Biochemist: The target is a bacterial glyoxalase/bleomycin resistance protein/dioxygenase: MKISAVTIVTKRMVTAVRFYQQVGFELHRGGENARFSTFRVGDHHLNLRLADADEPAASSTLIIFAVDDVDETYRLLVERGLQPEFAPRDAVWGERYFHIRDPDGHPISFAEPLQ

The starting minibinder is: MKIQSMVSLEYDDELEQYTVTIYQADGRVATTTIPATPEEQRKIDENPADFLQEAAAAIRRALAQ

Backbone model:
Amino acid sequence: MKISAVTIVTKRMVTAVRFYQQVGFELHRGGENARFSTFRVGDHHLNLRLADADEPAASSTLIIFAVDDVDETYRLLVERGLQPEFAPRDAVWGERYFHIRDPDGHPISFAEPLQ
Amino acid sequence: MKIQSMVSLEYDDELEQYTVTIYQADGRVATTTIPATPEEQRKIDENPADFLQEAAAAIRRALAQ
């Protein structure tokens, strides 16, 4: 089986799994006590890998989810108790977007094309 | 919420380059690695999330053409 998926490194699998479930992604494999977890994200996959003890502290990773309605997405995440960094705004590159950070501080963007 | 596509952008400070992976709705996946200019390295240091978002959007537009 070939898995083409985004993999995020987490230092705490419990909080990471709960965060991505709260965003609305379906846990497919693994879970809070696993070293590797997989979420279904539409027709794609998002993986979480528990960091090794000696793994470097940071990578500069941004994940962007293109969504059908970024304002509705923002409202739902706030209703669920998540704290986006800002409300959706228009970007000069032609998208409406907002950011949120996962429990490890990884920036995650939700975006919708302006046209 | 319906996810239509995903883009991951990762900067490797040691190699001074970034990797973009685009997960399209039809299941296609494309990955490329781009060297970062000194100007891009400065921008990443100052505001990594906004820089990476702008770079990813530019790459998405180029691939749609």

All structures and binding outcomes here are computed rather than measured.

Is Y23Q/A49S worth making in the binder? Y23 lies against target S4, A5, V6 and H44, hydrogen-bonding to the A5 and V6 backbone, while A49 only grazes the target.

Structural biologist: Probably not; binding is predicted to fall. Q23 reaches only target H44, and S49 meets target H99. Losing the ring's broad contact is the likely cost, though the pair doesn't isolate it.

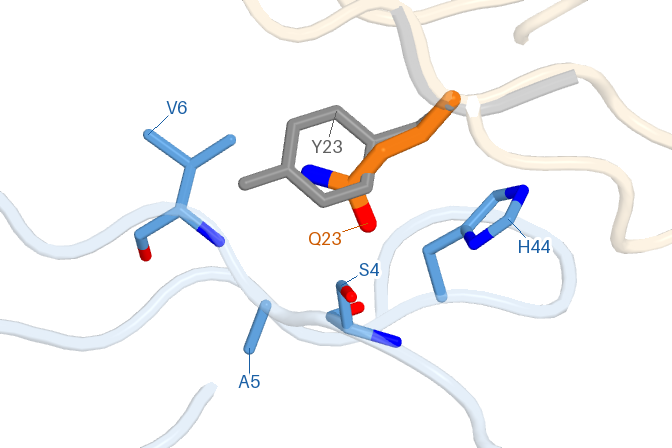
Y23Q, with the old side chain gray, the new one orange, and target S4, A5, V6 and H44 blue. Only one of the repeated predictions is pictured each time, with dashes for its possible hydrogen bonds; a bond that most other predictions lack is treated as absent in the text.

Biochemist: Does Q24T/Q53N/R61K weaken or strengthen the association? Binder Q24 hydrogen-bonds to target H44, Q53 to target E95 and S109, and R61 to the backbone of target W93.

Structural biologist: It is predicted to weaken it. T24 keeps its backbone bond, but the shorter N53 loses target E95 and Y97, and K61 finds no lasting partner. Any of the three could contribute.

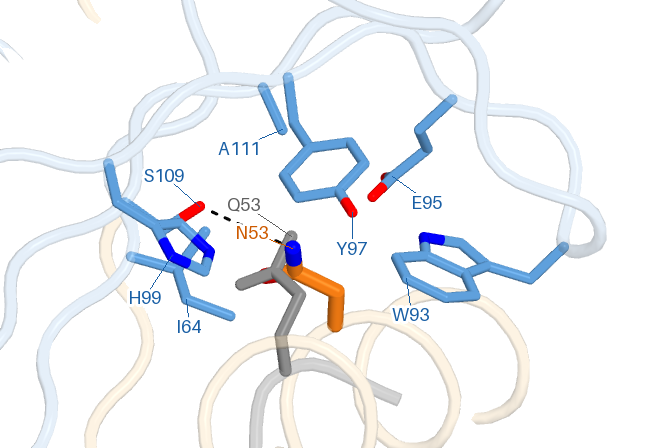
Q53N among target I64, W93, E95, Y97 and S109.

Biochemist: Does Y23Q alone, replacing that ring against target S4 through V6 and H44, improve affinity?

Structural biologist: No, predicted affinity drops. Q23 touches only target H44. This isolates the tyrosine's value, which probably comes from combining a broad packing surface with a hydroxyl that reaches the target backbone.

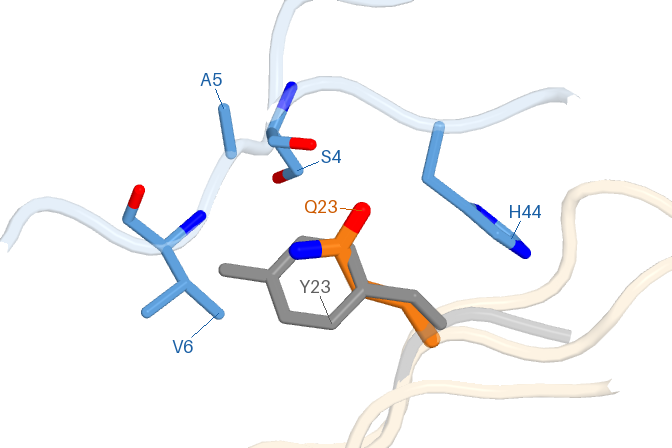
Y23Q beside target S4, A5, V6 and H44.

Biochemist: What does S8I do to affinity? S8, on the binder's first strand, rests against target V6.

Structural biologist: It leaves predicted affinity about the same. I8 keeps target V6 and adds I63, but binder Y23 and V29 each lose a contact, perhaps offsetting the extra hydrophobic packing. The starting design remains the running best.

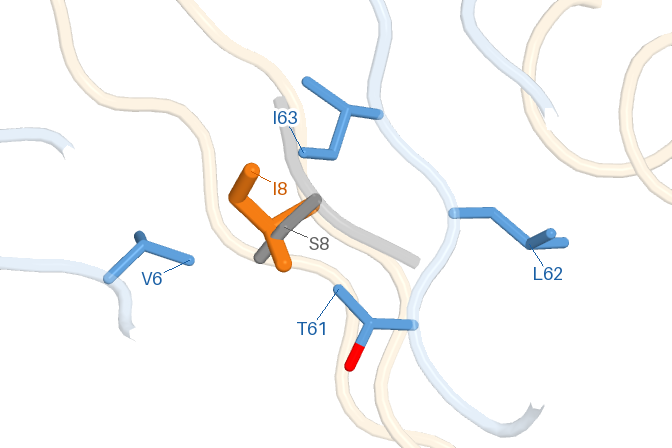
S8I near target V6 and I63.

Biochemist: I'm thinking about E10D/Q24T/R61K. Binder E10 skims target S59 through T61, while Q24 and R61 bond to target H44 and W93. Worth it?

Structural biologist: Probably not; weaker binding is expected. D10 gains a hydrogen bond to target T61, but K61 lets go of target W93. Two weaker variants now share Q24T/R61K, which casts suspicion on that pair.

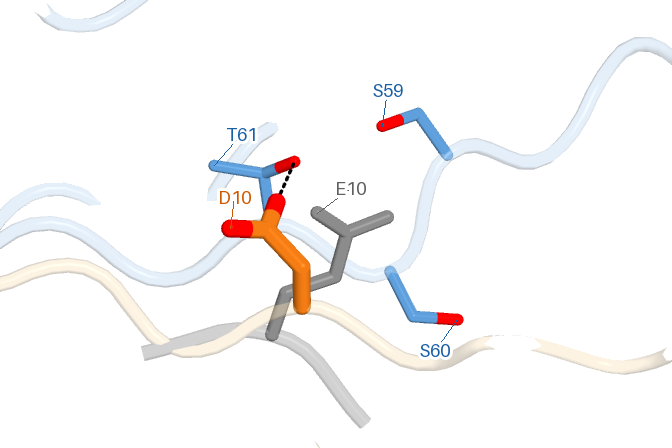
E10D alongside target S59, S60 and T61.

Biochemist: Does Q4E/Q53N weaken or strengthen binding? Binder Q4 lies along target A66 through D68, and Q53 bonds to target E95 and S109.

Structural biologist: Neither, in the prediction. E4 keeps the backbone pairing with target A66, and N53 keeps target S109 while losing E95. That lost bond appears dispensable, unless the mutations offset each other.

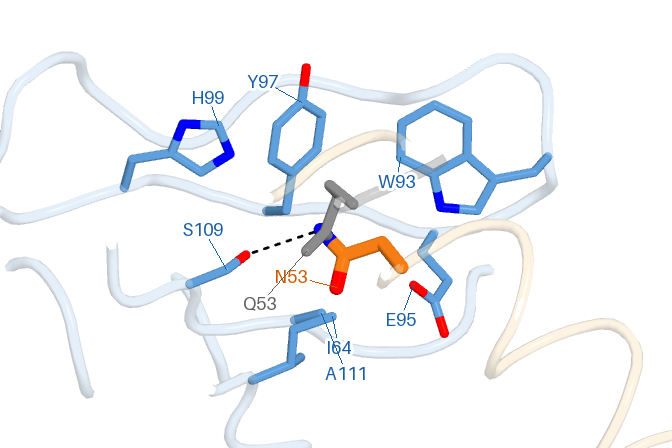
Q53N with target W93, E95, Y97 and S109.

Biochemist: Tell me whether I3K/Y11H/R61A improves affinity. Binder I3 nestles among target F25, V41 and F65, Y11 pairs with the backbone of target S60, and R61 holds target W93.

Structural biologist: No, computed affinity drops. The binder can't be placed reliably, so its new contacts are unknown. Putting a charged lysine into a hydrophobic cluster is a plausible cause, though the other mutations may matter.

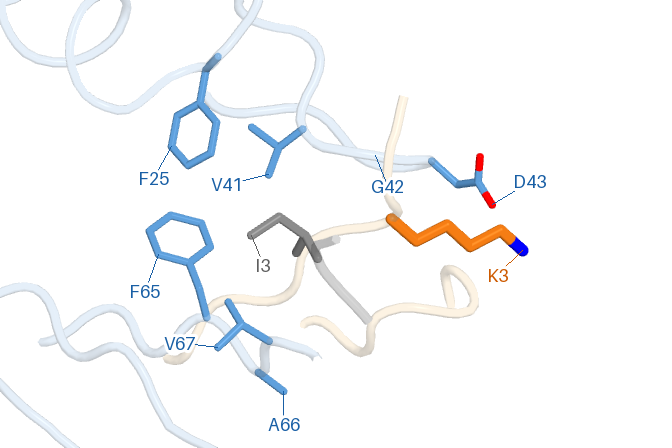
I3K laid onto the earlier design's pose, near target F25, V41 and F65.

Biochemist: What does Q4S do to affinize the binder, or otherwise? That glutamine opens the first strand, against target A66, V67 and D68.

Structural biologist: It raises predicted affinity, and this becomes the running best. Binder S4 keeps the backbone bond to target A66 while shedding the packing. Farther along, binder L9 gains target I64, and binder E10 and L52 gain target T61. A small side chain may let the strand settle better.

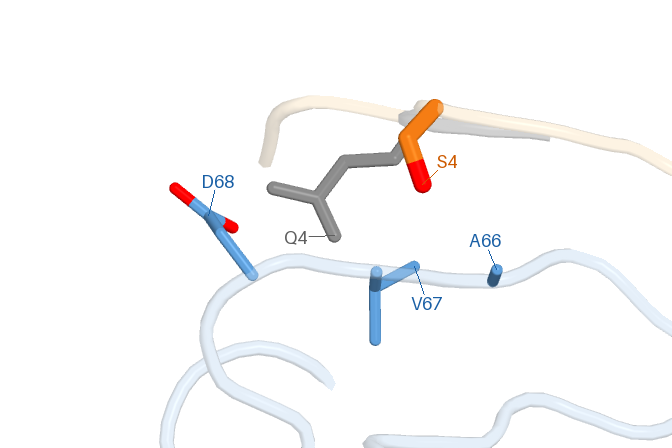
Q4S beside target A66, V67 and D68.

Biochemist: With Q4S carried forward, is P48L/A49P worth it? In the binder's second helix, P48 touches target S60 and A49 touches target P107.

Structural biologist: Probably not; a loss of binding is predicted. Neither new residue makes a stable contact, and binder L52 loses target T61 and L62. Proline restricts the backbone, so moving it may change how the helix sits.

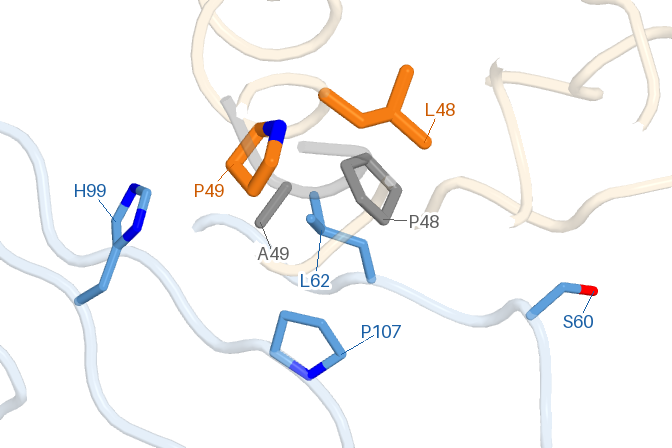
P48L/A49P near target S60, L62, H99 and P107.

Biochemist: Does Q24T alone weaken or strengthen the association? Q24, on the binder's second strand, bonds through its backbone to target H44.

Structural biologist: It weakens the modelled association. That bond survives, so the local contacts don't explain it, although binder E10, A49 and L52 lose contacts elsewhere. The earlier Q24T/R61K losses therefore can't be pinned on R61K.

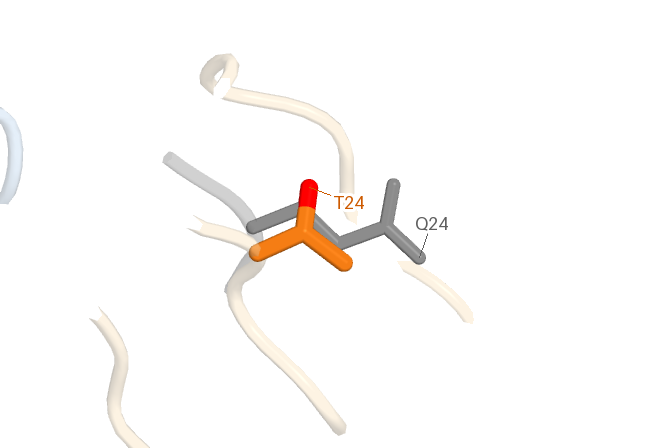
Q24T, with no target residue close enough to be drawn.

Biochemist: Does V7I/R60F improve affinity? Binder V7 pairs with the backbone of target I64, and R60 just brushes target A66 in the running best.

Structural biologist: No, predicted affinity drops sharply. The pose shifts: I7 pairs with target L62, and binder K2 with target A66 instead of D68, as though the strand has slipped by two residues. F60 has no settled contact. Which mutation drives the slip is unclear.

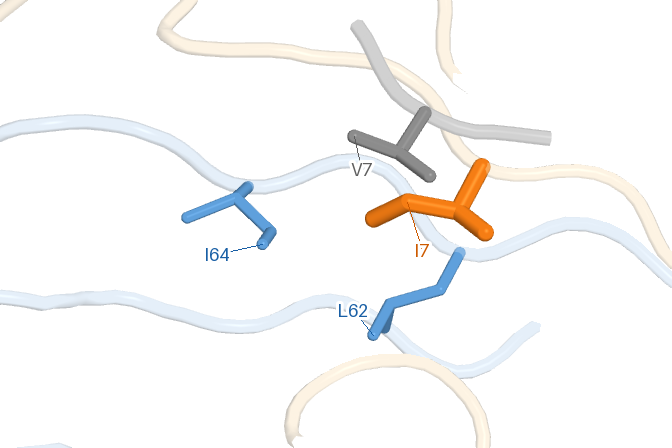
V7I by target L62 and I64, with the old binder laid onto the new pose.

Biochemist: What does V7S/Y23W/D50Q do to affinity? Binder V7 pairs with target I64, Y23 bonds to the backbone of target A5, and D50 hardly reaches target Y97 and H99.

Structural biologist: It greatly reduces computed affinity. S7 keeps its pairing, W23 packs but lacks the hydrogen bond, and Q50 holds nothing. Binder M6, S8 and L9 also lose contacts. Serine favors strands less than valine does, which may compound the missing tyrosine hydroxyl.

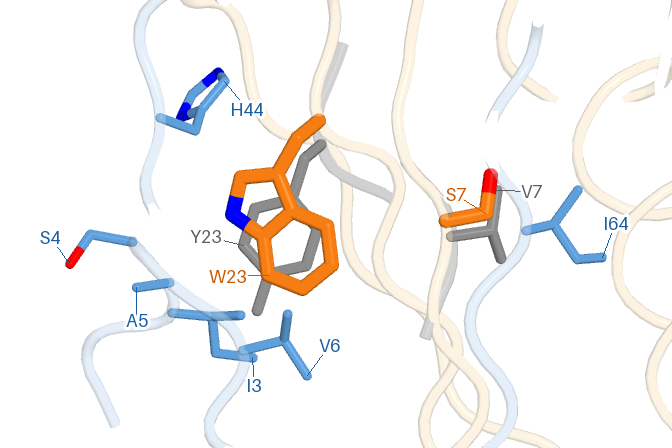
Y23W and V7S with target A5, V6, H44 and I64.

Biochemist: Is V7I/S8V/T32R worth making? Binder V7 pairs with target I64, S8 touches target V6, and T32, on the third strand, has no regular target partner.

Structural biologist: Probably, yes. A gain in binding is predicted, and all three join the running best. I7 keeps its pairing and now also packs against target I64, while V8 touches target V6 and I63. R32 stays out of contact. Branched hydrophobic residues plausibly suit this nonpolar strand, though none earns sole credit. Evidently V7I need not cause slipping.

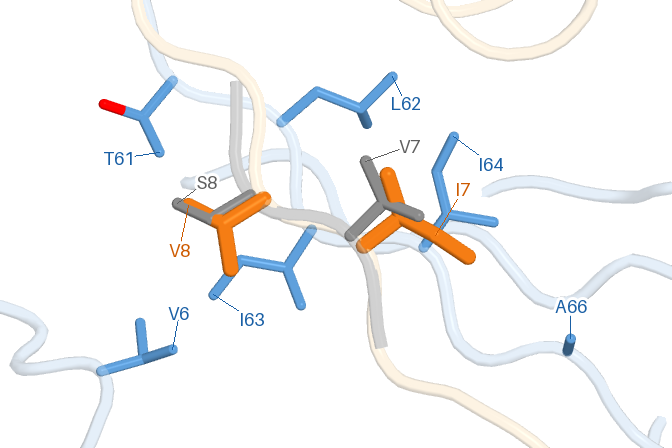
V7I and S8V against target V6, I63 and I64.

Biochemist: Does S4E weaken or strengthen binding? Binder S4 now bonds to the backbone of target A66 through both its backbone and its side chain.

Structural biologist: It weakens predicted binding. E4 retains only the backbone pairing. Losing the hydroxyl's bond may matter, as may placing a negative charge near target D68, although glutamate showed no evident cost relative to glutamine earlier.

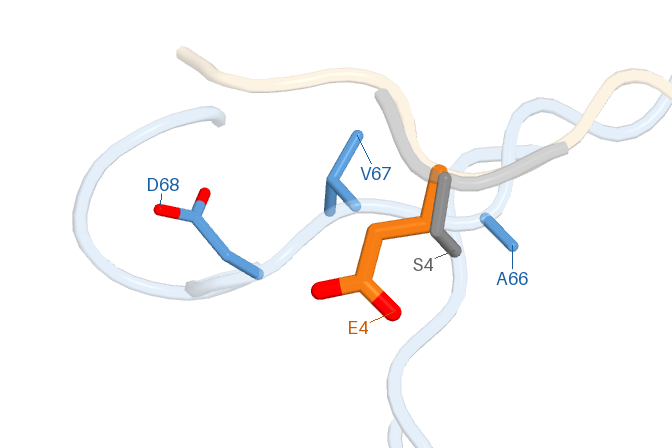
S4E next to target A66, V67 and D68.

Biochemist: Would M1Y/S4W/S5N improve affinity? Binder M1 tucks against target V67, T73 and F110, while binder S4 and S5 pair with target A66.

Structural biologist: No, affinity is expected to drop. Y1 bonds to the backbone of target V23 but loses F110. W4 and N5 keep their pairing, but the hydroxyl bond from position 4 is gone. The bulky rings may fit less well than flexible methionine and small serine.

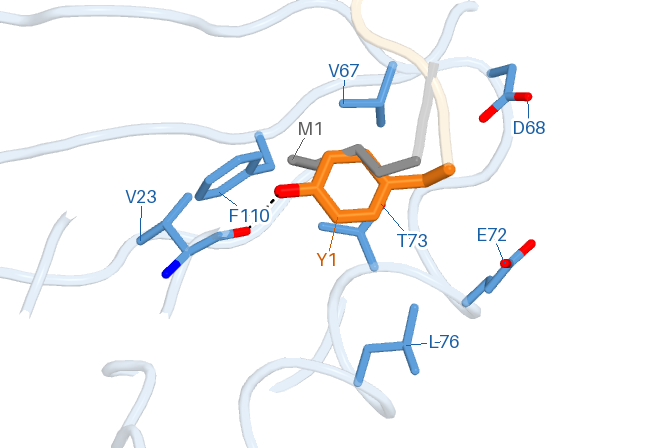
M1Y among target V23, V67, T73 and F110.

Biochemist: What does L9A/E10D do to affinity? Binder L9 pairs with target L62 and leans on L62 and I64, while E10 grazes target S60 and T61.

Structural biologist: It raises predicted affinity substantially, and both enter the running best. A9 keeps the backbone pairing without the packing, and D10 touches and hydrogen-bonds to target T61. Shorter side chains may let the strand seat more comfortably. E10D also appeared in a weaker variant, alongside Q24T, so its own share is unresolved.

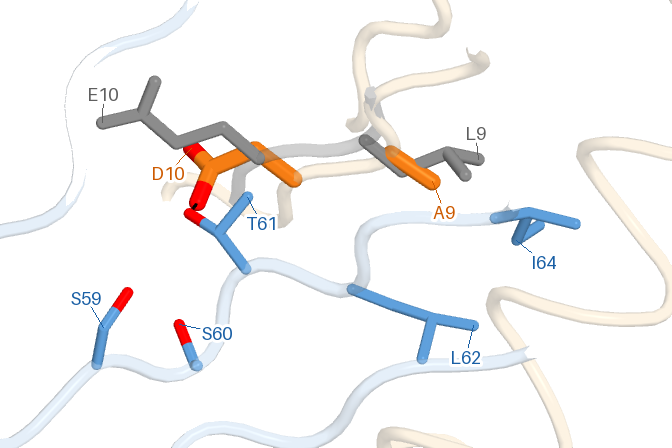
L9A/E10D along target S60, T61, L62 and I64.

Biochemist: How about E54Y, where the binder's second helix meets target W93? Worth it?

Structural biologist: Not for binding; little change is expected. Y54 touches target W93 as glutamate did, and binder Y11 regains its backbone bond to target S60. The ring seems to add little, and the running best stays.

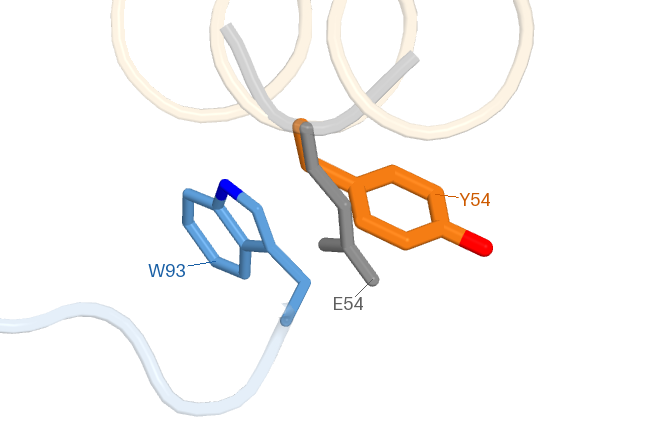
E54Y beside target W93.

Biochemist: Does A49N/Q53S weaken or strengthen the association? Binder A49 skims target L62 and H99, while Q53 contacts target L62, W93 and Y97 and bonds to E95, H99 and S109.

Structural biologist: It is predicted to do neither. S53 keeps only target W93, but N49 reaches target P107, and binder D50 picks up target W93 and Y97. Those gains may balance the lost hydrogen bonds. Neither mutation is kept.

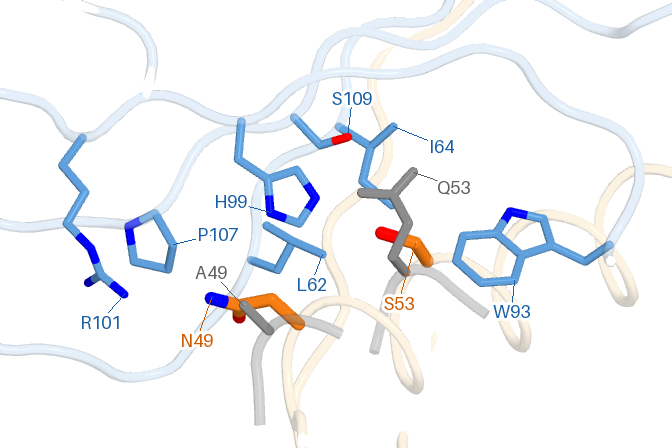
A49N/Q53S near target L62, W93, H99, P107 and S109.

Biochemist: Which design comes out best overall?

Structural biologist: The one carrying Q4S/V7I/S8V/L9A/E10D/T32R, with a confidently modelled interface and far better predicted binding than the start: MKISSMIVADYDDELEQYTVTIYQADGRVATRTIPATPEEQRKIDENPADFLQEAAAAIRRALAQ

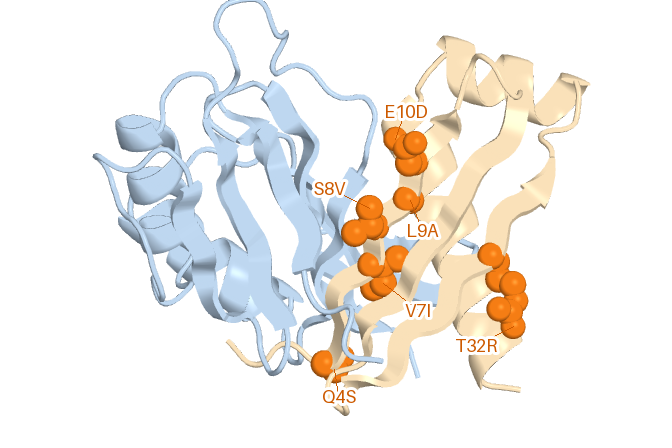
The final complex, with the target pale blue, the binder pale orange, and side chains that differ from the start as orange spheres.

Biochemist: So what does this target want from a binder?

Structural biologist: The predictions favor a strand paired backbone to backbone along target L62 through D68. Ahead of that strand, hydrophobic binder M1 and I3 cover the patch around target F25, F65 and F110. Within it, they favor a small serine at 4, branched hydrophobic residues at 7 and 8, and alanine at 9 together with an aspartate at 10 that reaches target T61.

On the binder's second strand, they favor keeping tyrosine at 23 and glutamine at 24, beside target H44. The second helix covers target W93 through binder Q53, E54, A57 and R61, while R60 forms a salt bridge with target E95. Positions 53 and 54 appear to tolerate some change.

The clearest mutations to avoid are Y23Q, Q24T and S4E, each predicted to weaken binding alone. With less certainty, since they came in combinations, the predictions also disfavor a charge at binder position 3, bulky rings at 1 and 4, moving the proline from 48 to 49, and changes that push the strand out of register.